# Side-chain swaps in a minibinder against the aspartate carbamoyltransferase regulatory chain

The target is the aspartate carbamoyltransferase regulatory chain of *Methanosphaera stadtmanae*.

Target sequence: MTKSELKVKRIKNGTVIDHITANRSLNILNMLKLPDDETAIMVAINVESSDMGRKDIIKIEGRELSQDEVDKLVLLAPQATLNIIRDYQNIRKSHLHLMDEITDVVTCSNPNCITNSNEPIQKRFAVQNKQPITLRCYYCERTMEYDDIESQF

Starting binder: DAADRREIRRLARRYERAGRRLASQAVVDELNAINVALSNIYQRNVDKPEDDPLRVAARRLATRVLRLLMRAIRAVKNGESRVLKAGPQ

Backbone model:
Amino acid sequence: MTKSELKVKRIKNGTVIDHITANRSLNILNMLKLPDDETAIMVAINVESSDMGRKDIIKIEGRELSQDEVDKLVLLAPQATLNIIRDYQNIRKSHLHLMDEITDVVTCSNPNCITNSNEPIQKRFAVQNKQPITLRCYYCERTMEYDDIESQF
Amino acid sequence: DAADRREIRRLARRYERAGRRLASQAVVDELNAINVALSNIYQRNVDKPEDDPLRVAARRLATRVLRLLMRAIRAVKNGESRVLKAGPQ
Repeated sequence: MTKSELKVKRIKNGTVIDHITANRSLNILNMLKLPDDETAIMVAINVESSDMGRKDIIKIEGRELSQDEVDKLVLLAPQATLNIIRDYQNIRKSHLHLMDEITDVVTCSNPNCITNSNEPIQKRFAVQNKQPITLRCYYCERTMEYDDIESQF
Repeated sequence: DAADRREIRRLARRYERAGRRLASQAVVDELNAINVALSNIYQRNVDKPEDDPLRVAARRLATRVLRLLMRAIRAVKNGESRVLKAGPQ
């Protein structure tokens, strides 16, 4: 059997999210509003990884992530790799990178923060720590941890 | 093919039993074990077409298992003790 036969049997189009921190893939599915009735997904939970000891993997057939979804994914799984498959080929492999500042992806958990008012103020957060993730609001200095972030999606 | 089909049927029965139980960490663990087994079956058959009945069966069951698993995790997190499966989700 040739390489072309293996290529035909792979997914035609979709996304593979690899190197997810073990047991956190379900939070990512929740953020993506998956599973749904139309999208084929497979999830490997808590499998062996040479790089991480254990990891999760999400395989989404027929869907690519929007930039908004990628921005959220970076907060939930900053170590993950994003693989975009088109026409049976991995056309892009991206290692997610968590910037030092986050804008507008999340809302400050302090209900009294000026960014939670009626005014259109850009929400800004410093990444105080990457692993575990900790964000500090630029305006009121309230900190948010993983659960505070994940619960917004 | 025959072995994987039998395993999918066994996993479906385990899924149905899990859905009739009260939400608990034990039920979460069982649903996750079912999910992992389905992922392994799907991966073993990656060389087959997407519409192959075995791949379709594995995907359909995995989708149902994941829905129930997410419901179970939320119920345990919220301290709810209720039967997970009210019907198809």

All structures and outcomes here are computed predictions, with no experimental measurement behind them.

## 1. K77R

The swap K77R, in binder helix 3, leaves predicted binding about the same. Lysine only grazes target E150, whereas arginine, in a shifted pose, hydrogen-bonds to the backbone of target N23. The new bond brings no evident advantage, and the starting design stays.

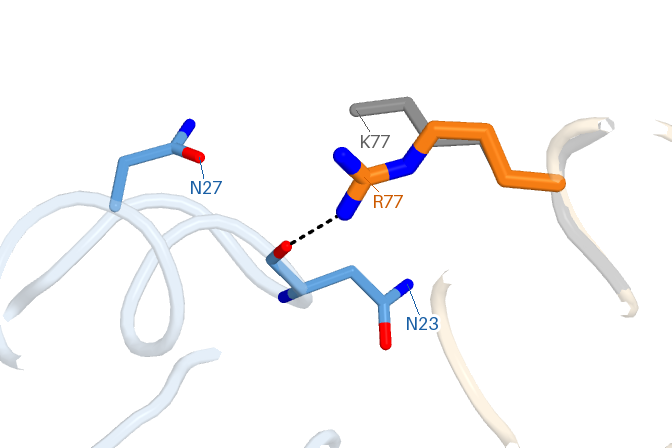
K77R near target N23 and N27, with the old binder laid onto the new pose, the old side chain gray, the new one orange and target residues blue. Only one of the repeated predictions is pictured each time, with dashes for its possible hydrogen bonds; the text counts only contacts that most of the models share.

## 2. N32Q

With N32Q in helix 2, the design ranks slightly better. Asparagine rests against target I45; the longer glutamine also reaches A44 and hydrogen-bonds to the I45 backbone. The pose shifts too, and binder N40 gains backbone bonds to target K7 and K9, so the benefit may be indirect. N32Q is carried forward.

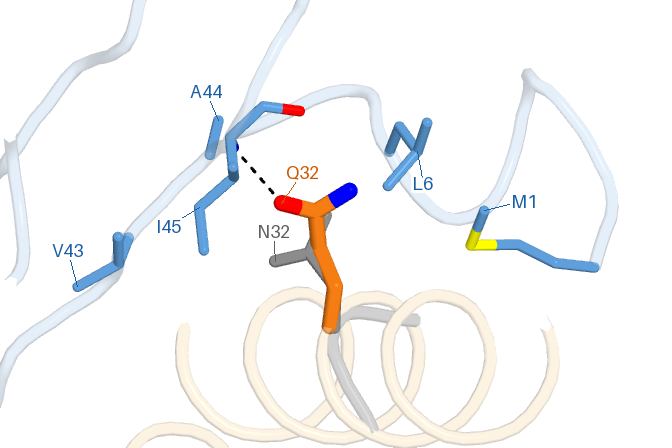
N32Q beside target V43, A44 and I45, with the old binder superimposed on the new pose.

## 3. V36I and S39F

Together, V36I and S39F in helix 2 give a large predicted gain. Isoleucine touches target L6, V8 and M42, where valine meets E5 and L6. Serine contacts only target M42, while phenylalanine adds V8, I11, A40, I41 and K59. Fuller burial of this mostly hydrophobic patch is a likely reason, though neither swap is tested alone. Both enter the best design so far.

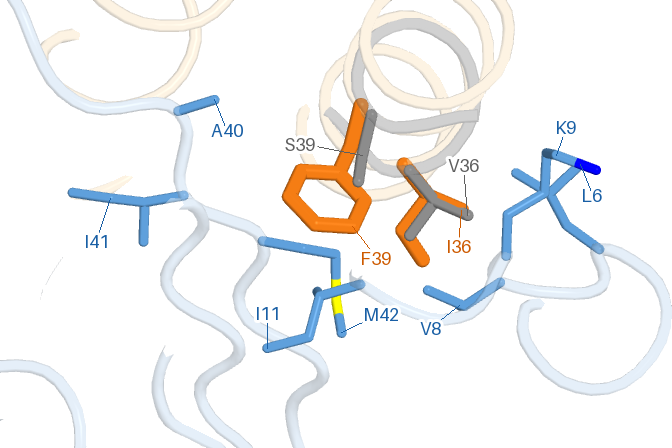
V36I and S39F among target L6, V8, I11, I41 and M42.

## 4. V46I

V46I, in the loop after helix 2, probably impairs predicted binding and is not kept. Both side chains lie against target K12 and E61, so the contacts do not explain the difference.

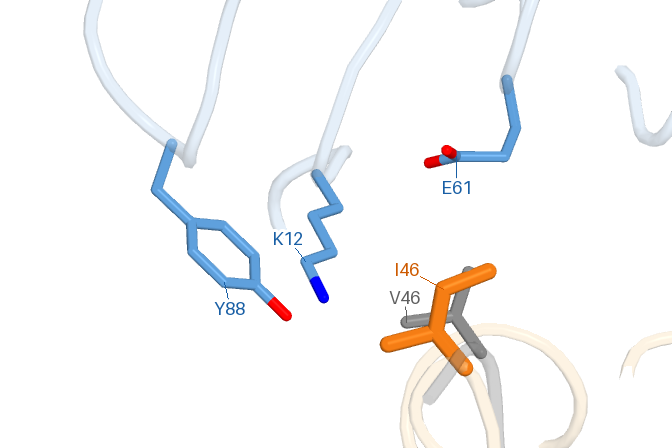
V46I beside target K12, E61 and Y88.

## 5. Q43E

The modelled interface deteriorates with Q43E in helix 2. Glutamine hydrogen-bonds to target E61; glutamate instead sets a negative charge beside that carboxylate. Repulsion plausibly outweighs its new bond to the target K12 backbone, and the binder keeps Q43.

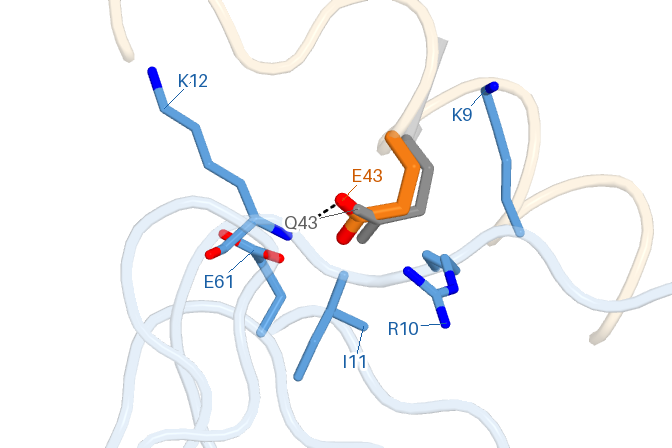
Q43E near target K9, I11, K12 and E61.

## 6. N35Q

N35Q, also in helix 2, is predicted to improve binding. Asparagine hydrogen-bonds to the backbone of target strand residues I41 and V43. Glutamine retains the V43 bond and trades the other for contact with M42, suggesting that its extra methylene fits this strand better. This variant becomes the best design so far.

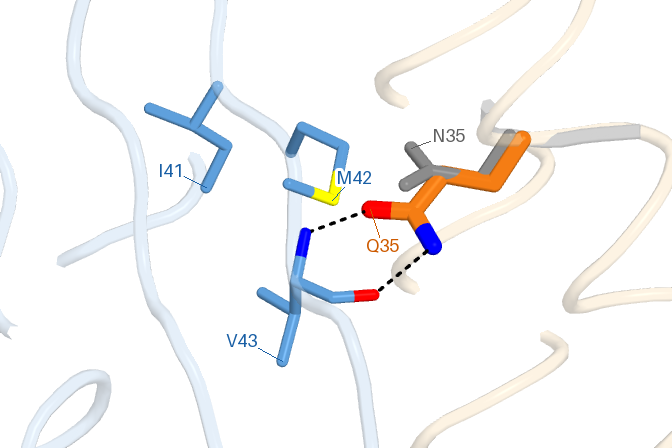
N35Q alongside target I41, M42 and V43.

## 7. Q32E and Q43V

Pairing Q32E with Q43V yields neither a predicted gain nor a loss. Binder position 32 exchanges a backbone bond with target V43 for one with I45, and forms a salt bridge to K3. Valine at 43 touches target I11 but cannot bond to E61. The effects may offset each other; neither swap is retained.

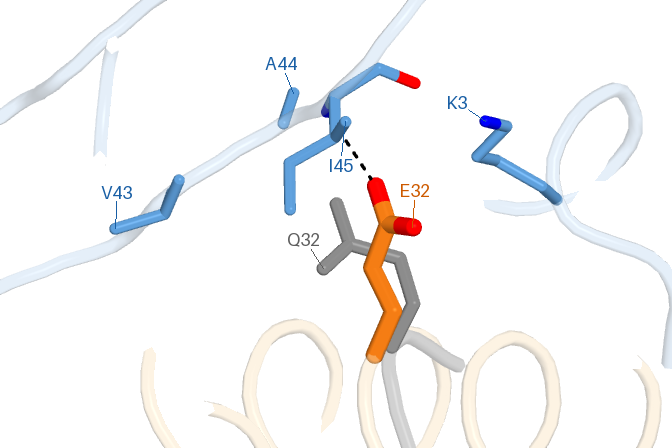
Q32E near target K3, V43, A44 and I45.

## 8. A33D and Q43L

The helix 2 variant carrying A33D and Q43L ranks level with the best design so far, which stands. Alanine merely brushes target L6, and aspartate finds no lasting partner. Leucine lies against target K9 and I11 without glutamine's bond to E61, which binder Y42 now engages, perhaps in compensation.

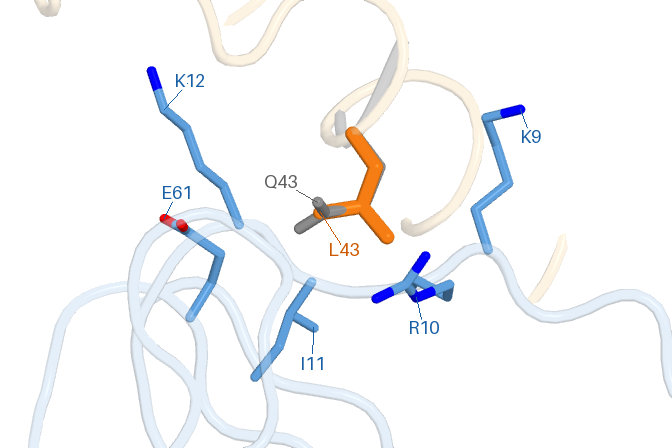
Q43L among target K9, I11 and E61.

## 9. N40D

Predicted binding is essentially unchanged by N40D in helix 2. Asparagine hydrogen-bonds to the target loop backbone at K7 and K9, while aspartate holds no stable contact. Those bonds therefore appear dispensable, although N40 stays.

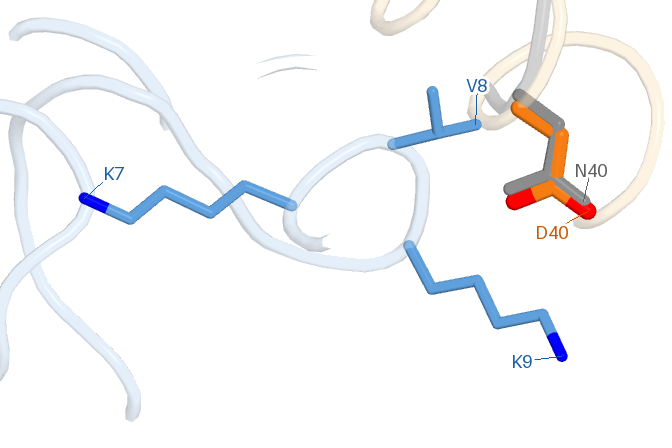
N40D beside target K7, V8 and K9.

## 10. Q35L and T63V

Combining Q35L with T63V in helix 3 makes little difference to the ranking. Leucine loses the bond to target V43 and only skims the strand. Valine touches target D36 but lacks threonine's bond to its backbone. A new bond from binder R74 to target N30 may help cover these losses. The pair is set aside.

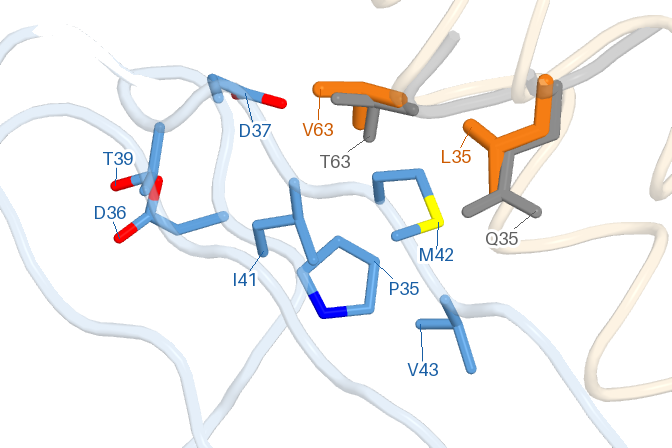
Q35L and T63V with target P35, D36, I41, M42 and V43.

## 11. Q35M and M70W

Q35M and M70W together bring a predicted loss. Methionine at 35 touches target V43 without glutamine's hydrogen bond. In helix 3, tryptophan meets the same target residues as its predecessor, L26, L29 and P35, but binder R67 loses its salt bridge to target D37 and its bond to the P35 backbone. The bulky ring may disturb its neighbours, although the two swaps cannot be separated. Both are dropped.

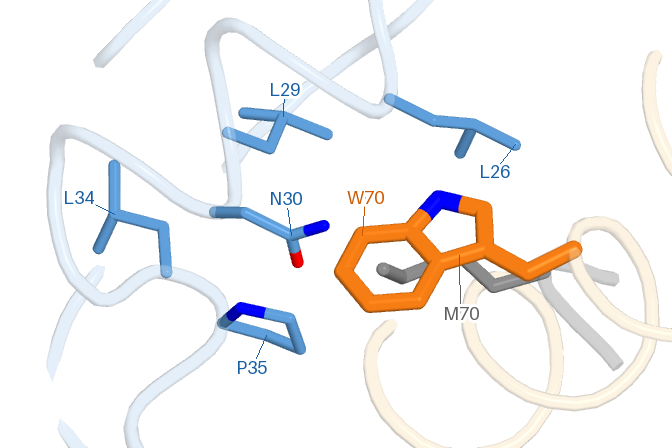
M70W near target L26, L29 and P35.

## 12. M70G

M70G ranks about the same as the best design so far and is not adopted. Glycine gives up methionine's contacts with target L29 and P35 and scarcely reaches L26. The modelled interface seems to depend little on this side chain.

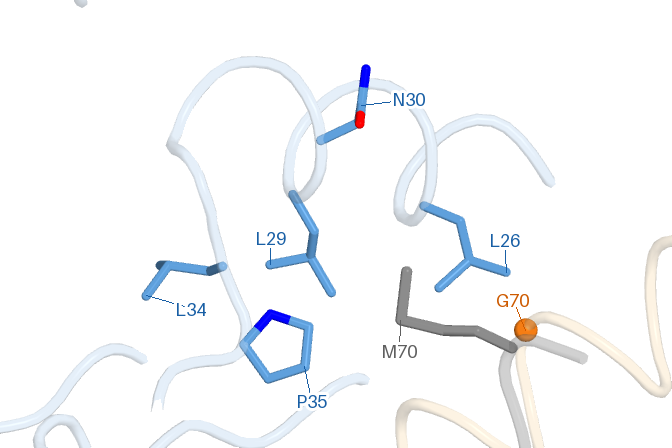
M70G with target L26, L29 and P35.

## 13. N40W

The modelled interface holds steady with N40W. Tryptophan replaces asparagine's backbone bonds with broad contact across target M1, K9, R10, M42 and K59. Meanwhile binder I36 and F39 both lose target V8, so packing may be redistributed more than increased. The swap is not kept.

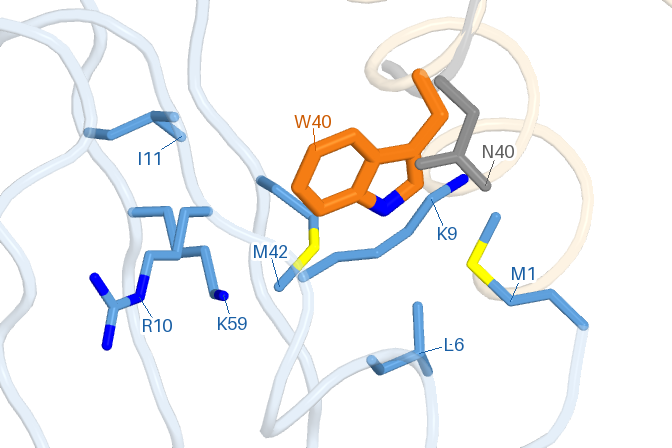
N40W among target M1, K9, R10, M42 and K59.

## 14. Q32V

Q32V has no appreciable effect on predicted binding. Valine cannot make glutamine's bond to the target V43 backbone and sits at the fringe of V43 and I45. Q32 remains, but its hydrogen bond appears to contribute little.

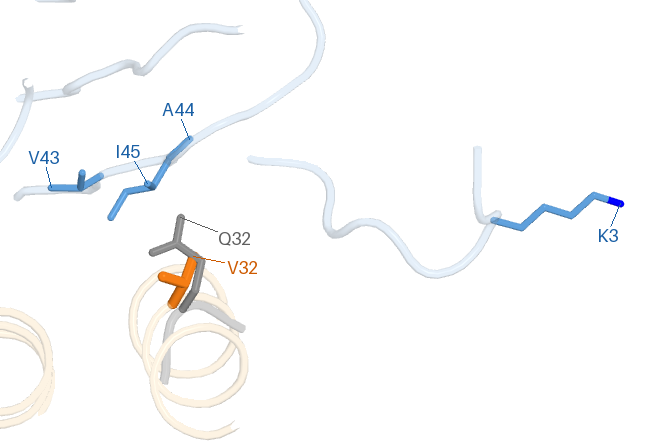
Q32V beside target V43, A44 and I45.

## 15. F39H

With F39H, the ranking hardly moves. Histidine keeps contact with target M42, loses V8, I11 and I41, and hydrogen-bonds to the K9 backbone. A polar ring can apparently recover through bonding what it gives up in hydrophobic contact. The binder retains F39.

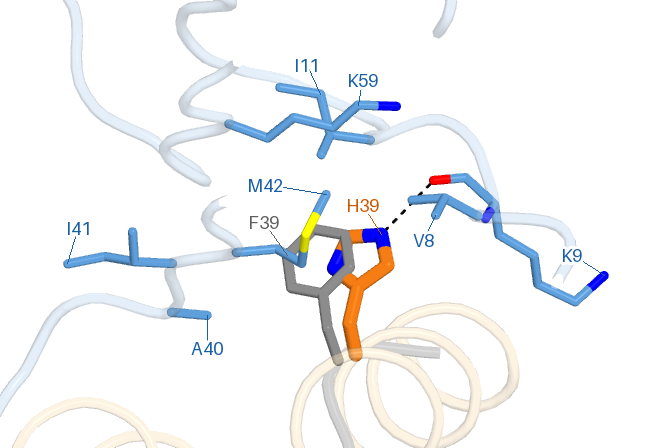
F39H among target V8, K9, I11, I41 and M42.

## 16. I73T

The helix 3 swap I73T is predicted to be neutral. Isoleucine leans on L26 in a target helix, while the smaller threonine meets target I45, possibly an even exchange. The best design so far is unchanged.

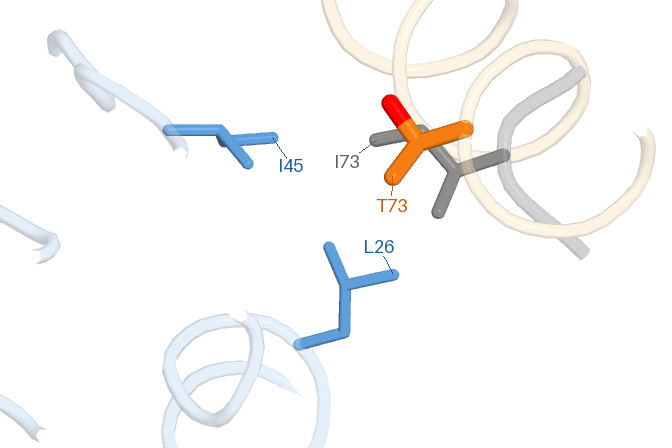
I73T with target L26 and I45.

## 17. D29T and N40W

Introducing D29T and N40W in helix 2 leaves predicted binding much as it was. Aspartate only just reaches target M1, and threonine has no consistent partner. Tryptophan covers target K9, R10 and M42 in place of asparagine's backbone bonds, while binder I36 and F39 again lose target V8. Neither swap is carried forward.

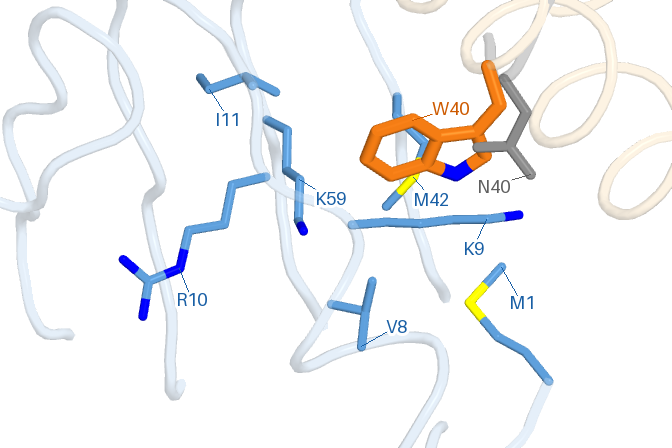
N40W near target K9, R10 and M42.

## The best design and what the predictions favor

Variant 6 is the best overall. It carries N32Q, N35Q, V36I and S39F, ranks far better than the start, and has a confidently predicted interface.

Final binder: DAADRREIRRLARRYERAGRRLASQAVVDELQAIQIALFNIYQRNVDKPEDDPLRVAARRLATRVLRLLMRAIRAVKNGESRVLKAGPQ

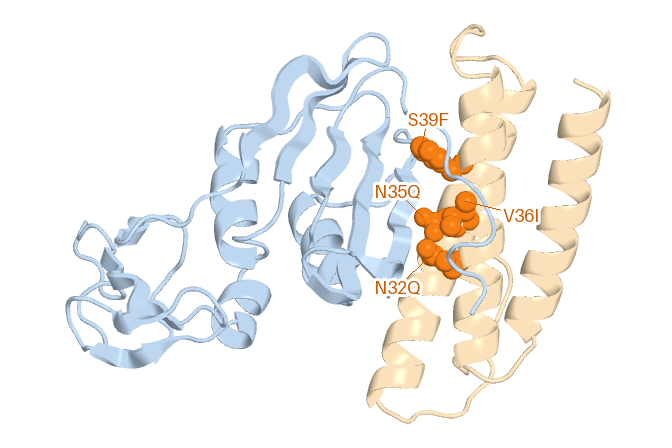
The final complex, with the target pale blue, the binder pale orange and side chains that differ from the start as orange spheres.

Above all, the predictions favor substantial side chains on helix 2 facing the target's hydrophobic patch of L6, V8, I11, I41 and M42. Isoleucine at binder position 36 with phenylalanine at 39 gives the largest gain, and histidine serves about equally at 39. Glutamine is preferred to asparagine at 35 and, slightly, at 32, both beside the target strand around V43, though their backbone bonds do not appear essential.

Helix 3 supplies a further modelled contact surface, with binder L66 against target P35, I41 and V43, and binder R67 paired with target D37. Neither position is varied, so their preference for a hydrophobic and a basic side chain is inferred from structure alone. Binder positions 40, 70, 73 and 77 tolerate the single swaps tried without benefit.

At binder position 43, near target E61, the predictions favor an uncharged side chain. They argue against glutamate there, against combining methionine at 35 with tryptophan at 70, and probably against enlarging valine 46 to isoleucine.